Scientist: The binder covers a patch of strands and adjoining loops on an L,D-TPase catalytic domain-containing protein from Pseudonocardiaceae.

The target sequence is: MRATVRTFATLLASAALVLLPTTTASASPVLPPAPPAPVPVAPAAPAPVSPTPCAITAKACMDLSSRQAWLTDGAGHITYGPVAARGGKKGAATPVGTFHVLYRDKDHYSREFDAPMPYSVFFYPGDAFHEDNPNVASNGCIHLRAASAEKFYDTLRTGDEVQVVS

The starting 74-residue minibinder, our current lead, is: QRRRDIDPEARDREAAELFANYGDDPALRRLVPRLNGIDGPAARAELRRRLARHDPDSRTGRFLRFLLDFVYPN

The two are predicted to dock like this:
Amino acid sequence: MRATVRTFATLLASAALVLLPTTTASASPVLPPAPPAPVPVAPAAPAPVSPTPCAITAKACMDLSSRQAWLTDGAGHITYGPVAARGGKKGAATPVGTFHVLYRDKDHYSREFDAPMPYSVFFYPGDAFHEDNPNVASNGCIHLRAASAEKFYDTLRTGDEVQVVS
Amino acid sequence: QRRRDIDPEARDREAAELFANYGDDPALRRLVPRLNGIDGPAARAELRRRLARHDPDSRTGRFLRFLLDFVYPN
Repeated sequence: MRATVRTFATLLASAALVLLPTTTASASPVLPPAPPAPVPVAPAAPAPVSPTPCAITAKACMDLSSRQAWLTDGAGHITYGPVAARGGKKGAATPVGTFHVLYRDKDHYSREFDAPMPYSVFFYPGDAFHEDNPNVASNGCIHLRAASAEKFYDTLRTGDEVQVVS
Repeated sequence: QRRRDIDPEARDREAAELFANYGDDPALRRLVPRLNGIDGPAARAELRRRLARHDPDSRTGRFLRFLLDFVYPN
């Protein structure tokens, strides 16, 4: 059987028209740019060290375990102390935390305990720094010697930060 | 405004009067711990909300005003 020679060569020469390729054939989908890498954050400067067991902002600091108290300027400088101080007995503990001076009462008298509380500086309802024997546990107040109680009274003002730590 | 400028001794007398009635008051014993447990702006906002609900010349109104003006600063 004679196969008819039909030259595909003529049709292949016309295939050059297939190169109308403005079909830039769906350029590969461009991925969205990656989000910028997080900029490295420089290490924070070291926090200032408190000279007391309390935060730097505490203008008065009571450490119940060491039985010591301080006054500071609220900016990291001790202005008075350490001094002997005594918190509450077992079952009547002085509250731990951050407080503010509520008010002062130079000649306070406790009706609850039927006792004077000279140079009282209240920082919590029913709890104050005041003059008493700092070797004797209180019912929650902070006992200071007379000179120390007077210094706390004369220095602390309503709104001043008080911290008590254990 | 002028209350911040008052004589410190007059402020202490006012505080002693207010706290003589509220030193052992259960409402004070609940409110102060709450205010100490939140940040300063939130404590001031809480005090303003409570103050708006009271006659400013009442004992409670005067007490809340004192806390706002003197105990919980900006």

Colleague: All structures and binding effects here are computed, and none has been measured.

Scientist: Binder Val71 rests against target Leu102 and Thr158. Does V71L strengthen the hold?

Colleague: No, predicted binding gets weaker. Leu71 meets target His100 and Gly159 instead, suggesting the longer side chain fits valine's spot poorly.

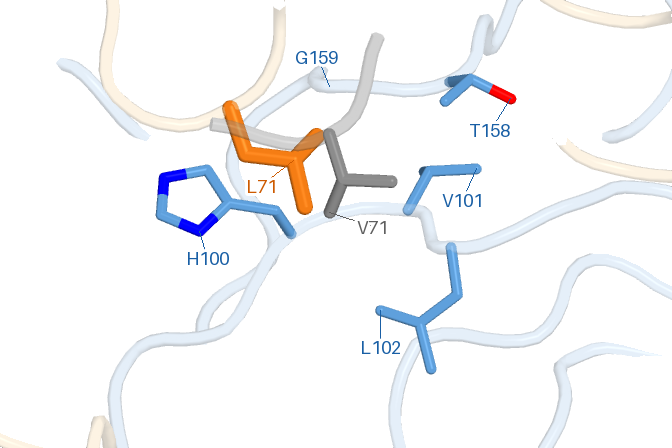
V71L near target His100, Leu102, Thr158 and Gly159, with the old side chain gray, the new one orange and target residues blue. Dashes in these pictures mark polar contacts in a single prediction; only those that persist from model to model count as bonds in the text.

Scientist: Binder Phe19, in helix 1, packs against target Leu102 and Tyr103. After F19Y, does binding go down?

Colleague: Yes, it drops sharply in the prediction. Tyr19 keeps both contacts, so perhaps its added hydroxyl is costly to bury there.

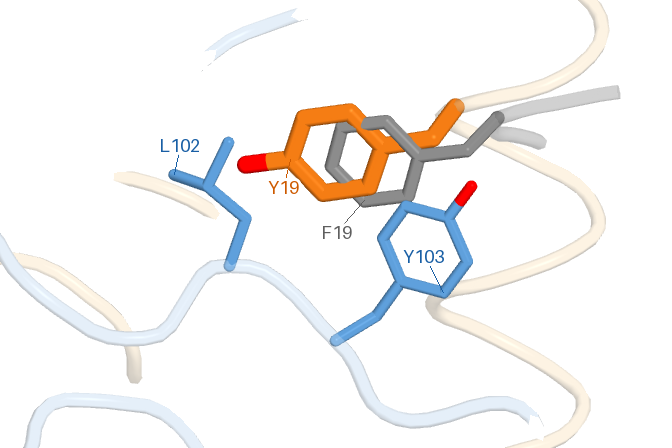
F19Y beside target Leu102 and Tyr103.

Scientist: Would F19L, at that same spot, hurt binding?

Colleague: No, little effect is predicted, and Phe19 stays. Leucine reaches only target Tyr103, but a sizable nonpolar side chain apparently suffices without a ring.

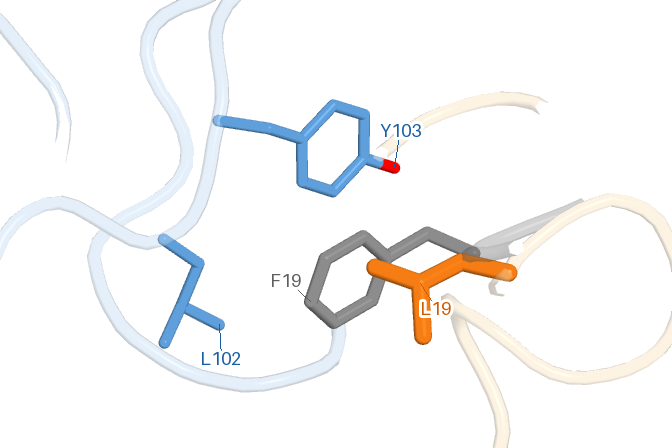
F19L with target Leu102 and Tyr103.

Scientist: Does replacing that phenylalanine through F19Q tighten the grip?

Colleague: No, predicted binding is far weaker, and the binder has no reliable placement. A polar amide probably suits this greasy patch poorly.

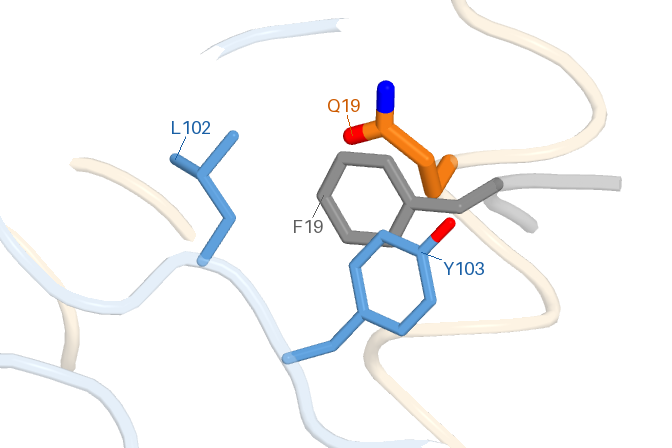
F19Q and target Leu102 and Tyr103.

Scientist: Binder Pro33, in helix 2, contacts target Tyr124. Does binding fall with P33L?

Colleague: No, it is predicted to rise, making this the current lead. Leu33 touches target Phe99 as well as Tyr124, and binder Arg29 gains a backbone hydrogen bond to Tyr124. Extra packing may help, as may removing proline from a helix.

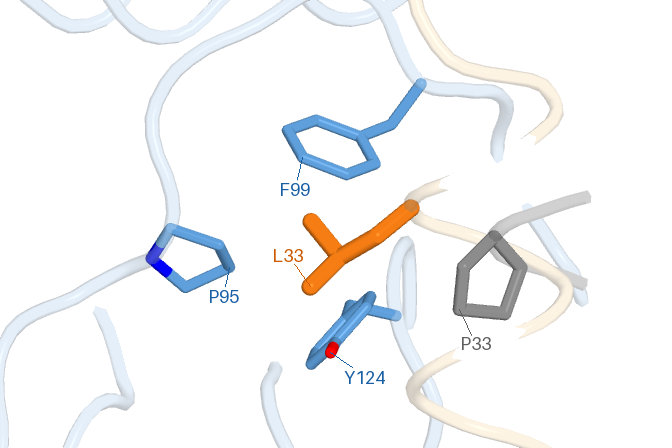
P33L near target Phe99 and Tyr124.

Scientist: Binder Asp12 forms a salt bridge with target Arg104 and hydrogen-bonds to its backbone, while binder Ala16 touches target Tyr103. Would D12Q+A16S hurt?

Colleague: Yes, it's predicted to hurt. Gln12 keeps the hydrogen bond and Ser16 still meets Tyr103, but the salt bridge disappears. The lost charge is a plausible cause, though serine could contribute.

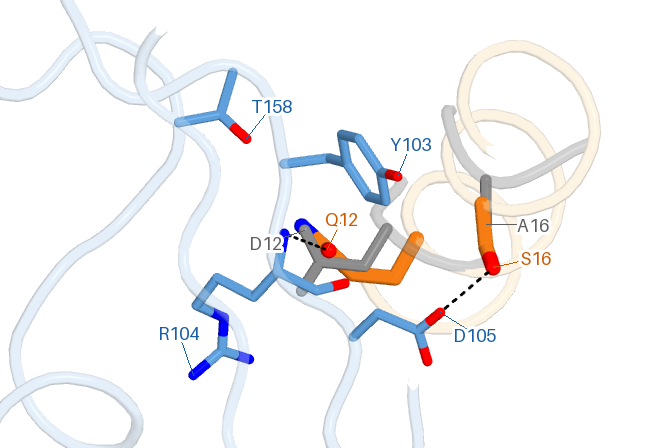
D12Q+A16S with target Tyr103 and Arg104.

Scientist: Binder Arg29 packs and hydrogen-bonds with target Tyr124 and Pro125, and pairs with target Asp127. Binder Gly37 grazes target Thr98. Does R29K+G37W strengthen binding?

Colleague: No, modelled binding weakens. Lys29 retains the packing without the hydrogen bonds or salt bridge, and Trp37 finds no lasting partner. Arginine's broader bonding reach may matter, but the mutations aren't separated.

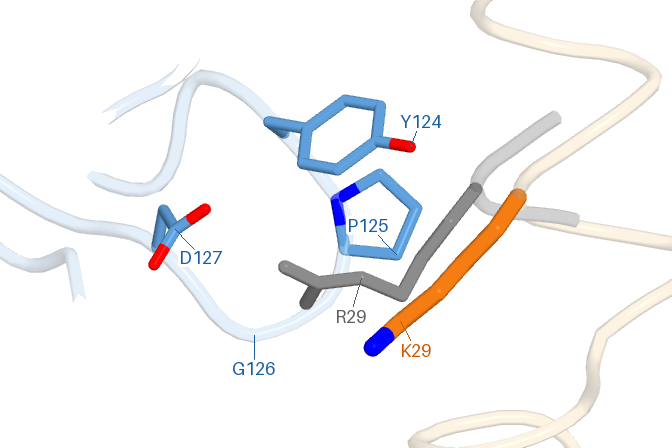
R29K beside target Tyr124, Pro125 and Asp127.

Scientist: Binder Ala15 sits against target Tyr103, and binder Leu28 brushes target Pro125. Does binding decline after A15L+L28N?

Colleague: Yes, steeply, by prediction. Both retain their contacts, but binder Asp12 loses its hydrogen bond to target Arg104, and binder Phe66 leaves target Thr158. Leu15 might crowd the interface, or Asn28 might unsettle its helix.

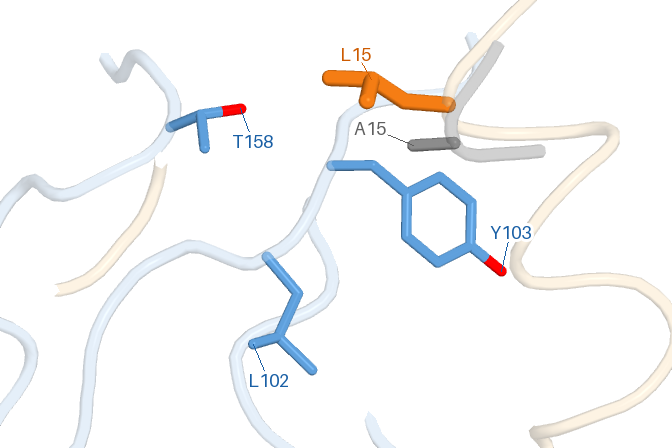
A15L near target Leu102, Tyr103 and Thr158.

Scientist: Binder Phe70, in helix 4, only skims target Thr158 and Gly159. Would F70I do harm?

Colleague: Yes, a large loss is predicted. Ile70 skims the same residues, while binder Asp12 shifts from target Arg104 toward Arg157 and Thr158. The local contacts don't explain the loss; perhaps the ring supports the binder's fold.

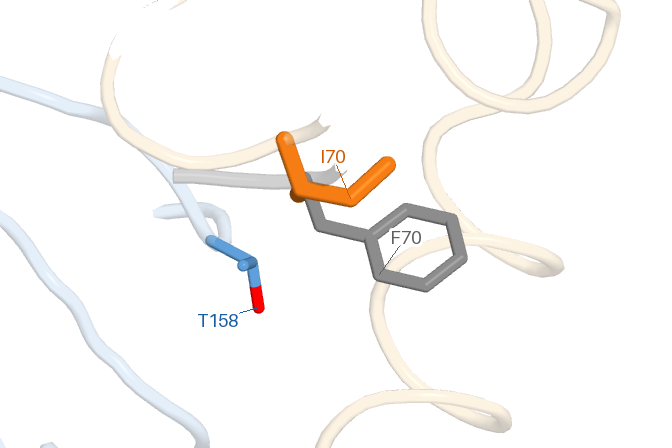
F70I beside target Thr158.

Scientist: Binder Val32 contacts target Phe99, Tyr124 and Pro125, and binder Gly37 lies just within reach of target Thr98. Does V32L+G37R improve the hold?

Colleague: Yes, predicted binding strengthens, and this becomes the current lead. Leu32 touches only Pro125, Arg37 has no stable partner, and binder Asn36 gains a hydrogen bond to target His100. Other contacts vanish, so the cause is unclear, though both new residues generally favor helices.

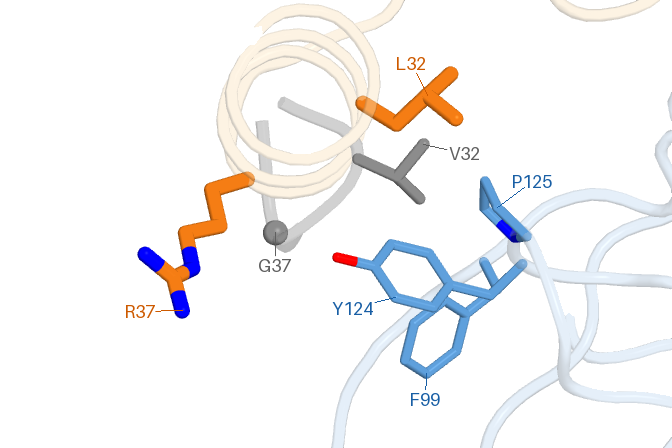
V32L+G37R with target Phe99, Tyr124 and Pro125.

Scientist: Binder Pro8 touches target Arg157, and binder Asn36 rests on target Thr98 while bonding to His100. Does P8K+N36D lower binding?

Colleague: Yes, drastically in the models, which yield no dependable arrangement. Lys8 could repel Arg157, and Asp36 gives up the amide's hydrogen-bond donor. Either might be responsible.

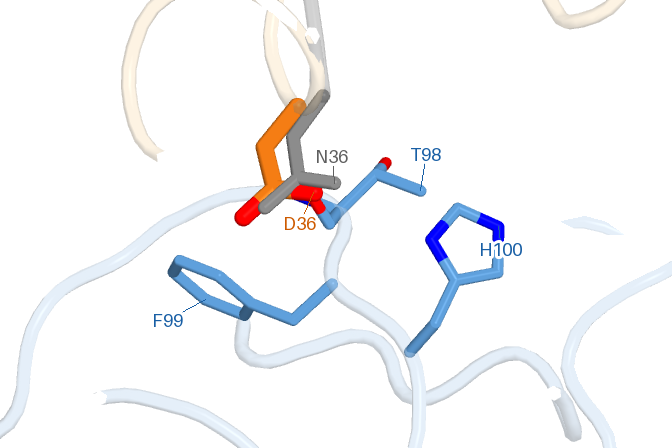
N36D near target Thr98, Phe99 and His100.

Scientist: Binder Phe19 still lies against target Leu102 and Tyr103. Would F19A hurt?

Colleague: Yes, it's predicted to hurt badly. Ala19 touches only Tyr103. So did the tolerated leucine, which suggests a methyl group simply fills too little space.

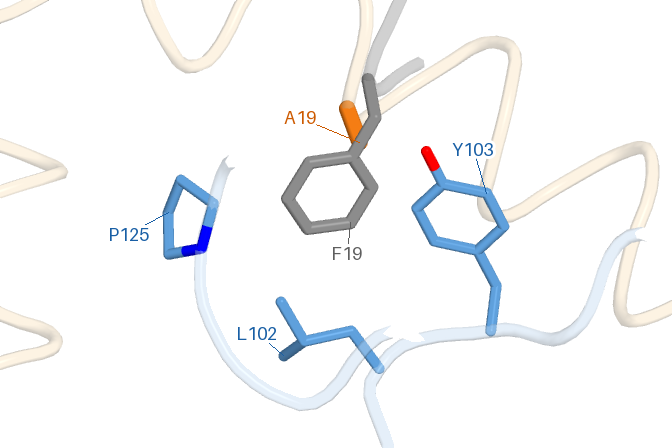
F19A with target Leu102, Tyr103 and Pro125.

Scientist: Binder Leu33 leans on target Tyr124, while binder Phe63 has no consistent target contact. Does L33D+F63I strengthen binding?

Colleague: Yes, the prediction improves, so this variant becomes the current lead. Asp33 keeps the packing and adds a hydrogen bond to Tyr124, whose hydroxyl can suit a carboxylate. Ile63 still lacks a target partner but could act through the fold, so neither mutation earns sole credit.

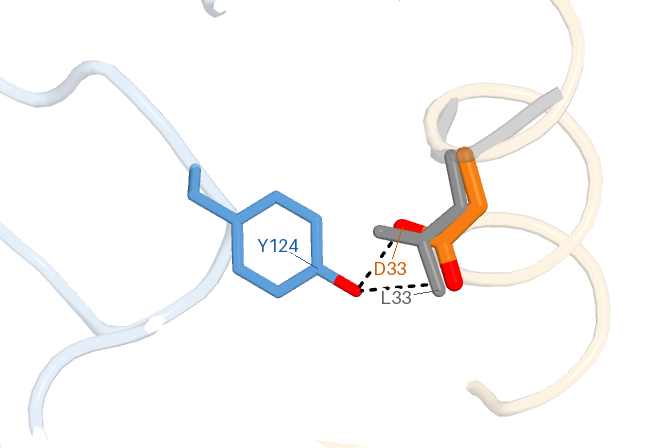
L33D beside target Tyr124.

Scientist: Binder Val71 now contacts target His100 and Leu102, and binder Tyr72 rests on His100. Does binding go down with V71E+Y72W?

Colleague: Yes, it's expected to fall. The binder shifts, with Trp72 still on His100. Glu71 gains a salt bridge to target Lys59 and backbone hydrogen bonds, but leaves Leu102 and approaches the like-charged target Asp160. Those gains may not repay the lost packing.

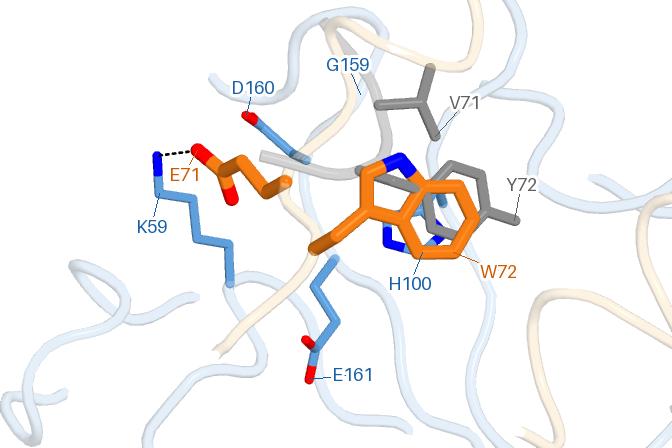
V71E+Y72W near target Lys59, His100, Gly159 and Asp160, with the old binder overlaid on the new pose.

Scientist: Binder Asp12 pairs with target Arg104, and binder Leu32 meets target Pro125. Would D12A+L32F weaken the grip?

Colleague: Yes, severely, according to the prediction, and no trustworthy pose emerges. Alanine cannot form the salt bridge, and phenylalanine may be too bulky, but their shares are unknown.

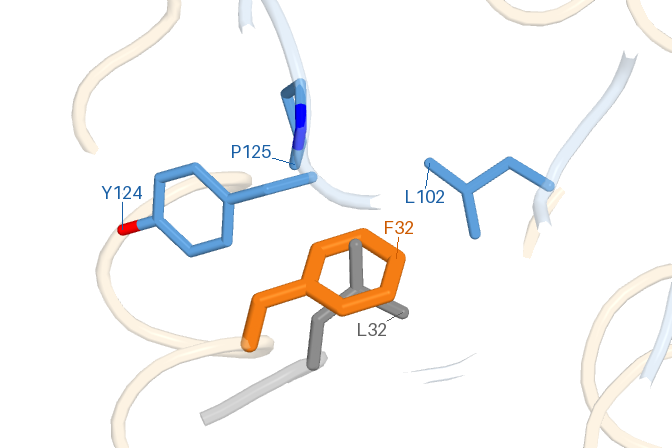
L32F with target Leu102, Tyr124 and Pro125.

Scientist: Binder Phe19 now touches just target Tyr103, and binder Phe66 touches target Thr158. Does F19L+F66V strengthen binding?

Colleague: No, predicted binding stays roughly level, so the current lead stands. Leu19 reaches target Leu102 and Tyr103, Val66 loses steady contact, and binder Asp12 swaps its target Arg104 contacts for a salt bridge with Arg157 and hydrogen bonds to Thr158. Gains and losses may cancel.

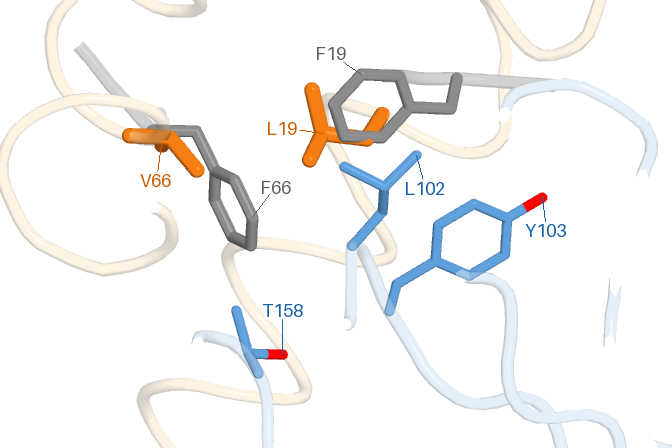
F19L+F66V near target Leu102, Tyr103 and Thr158.

Scientist: In the binder's loops, Gly23 grazes target Pro125 and Gly126, and Tyr72 lies on target His100. Does binding drop after G23M+Y72K?

Colleague: Yes, a steep drop is predicted, with no convincing placement. The loop may need glycine's flexibility, or His100 may prefer an aromatic neighbor.

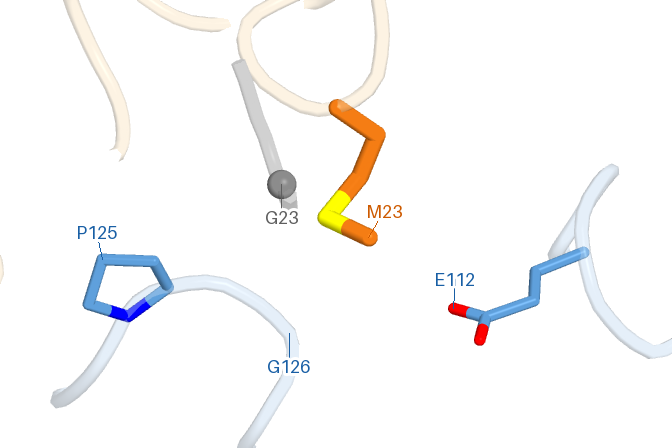
G23M near target Glu112, Pro125 and Gly126.

Scientist: Which design is best overall?

Colleague: The one carrying V32L+P33D+G37R+F63I relative to the start. Its predicted binding is far better than the starting design's, and its interface is modelled with confidence.

Its sequence is: QRRRDIDPEARDREAAELFANYGDDPALRRLLDRLNRIDGPAARAELRRRLARHDPDSRTGRILRFLLDFVYPN

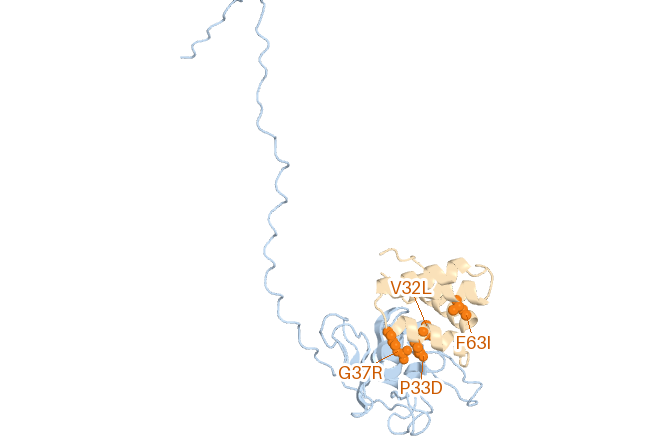
The final complex, with the target pale blue, the binder pale orange and side chains that differ from the start as orange spheres.

Scientist: So what does this target want from a binder?

Colleague: The predictions favor phenylalanine or leucine at binder position 19, against target Leu102 and Tyr103, with small alanines nearby at 15 and 16. They favor binder Asp12 within reach of target Arg104. Along helix 2, the best design sets Arg29, Leu32 and Asp33 against target Tyr124 and Pro125, and Asn36 against His100. Near the binder's end, Val71 and Tyr72 cover target Leu102 and His100, and Phe70 is worth keeping despite its slight contact.

The clearest things to avoid are polar or tiny side chains at binder position 19, isoleucine at 70 and leucine at 71. Paired mutations suggest, less firmly, keeping the charge at 12, the small size at 15, glycine at 23 and the amide at 36.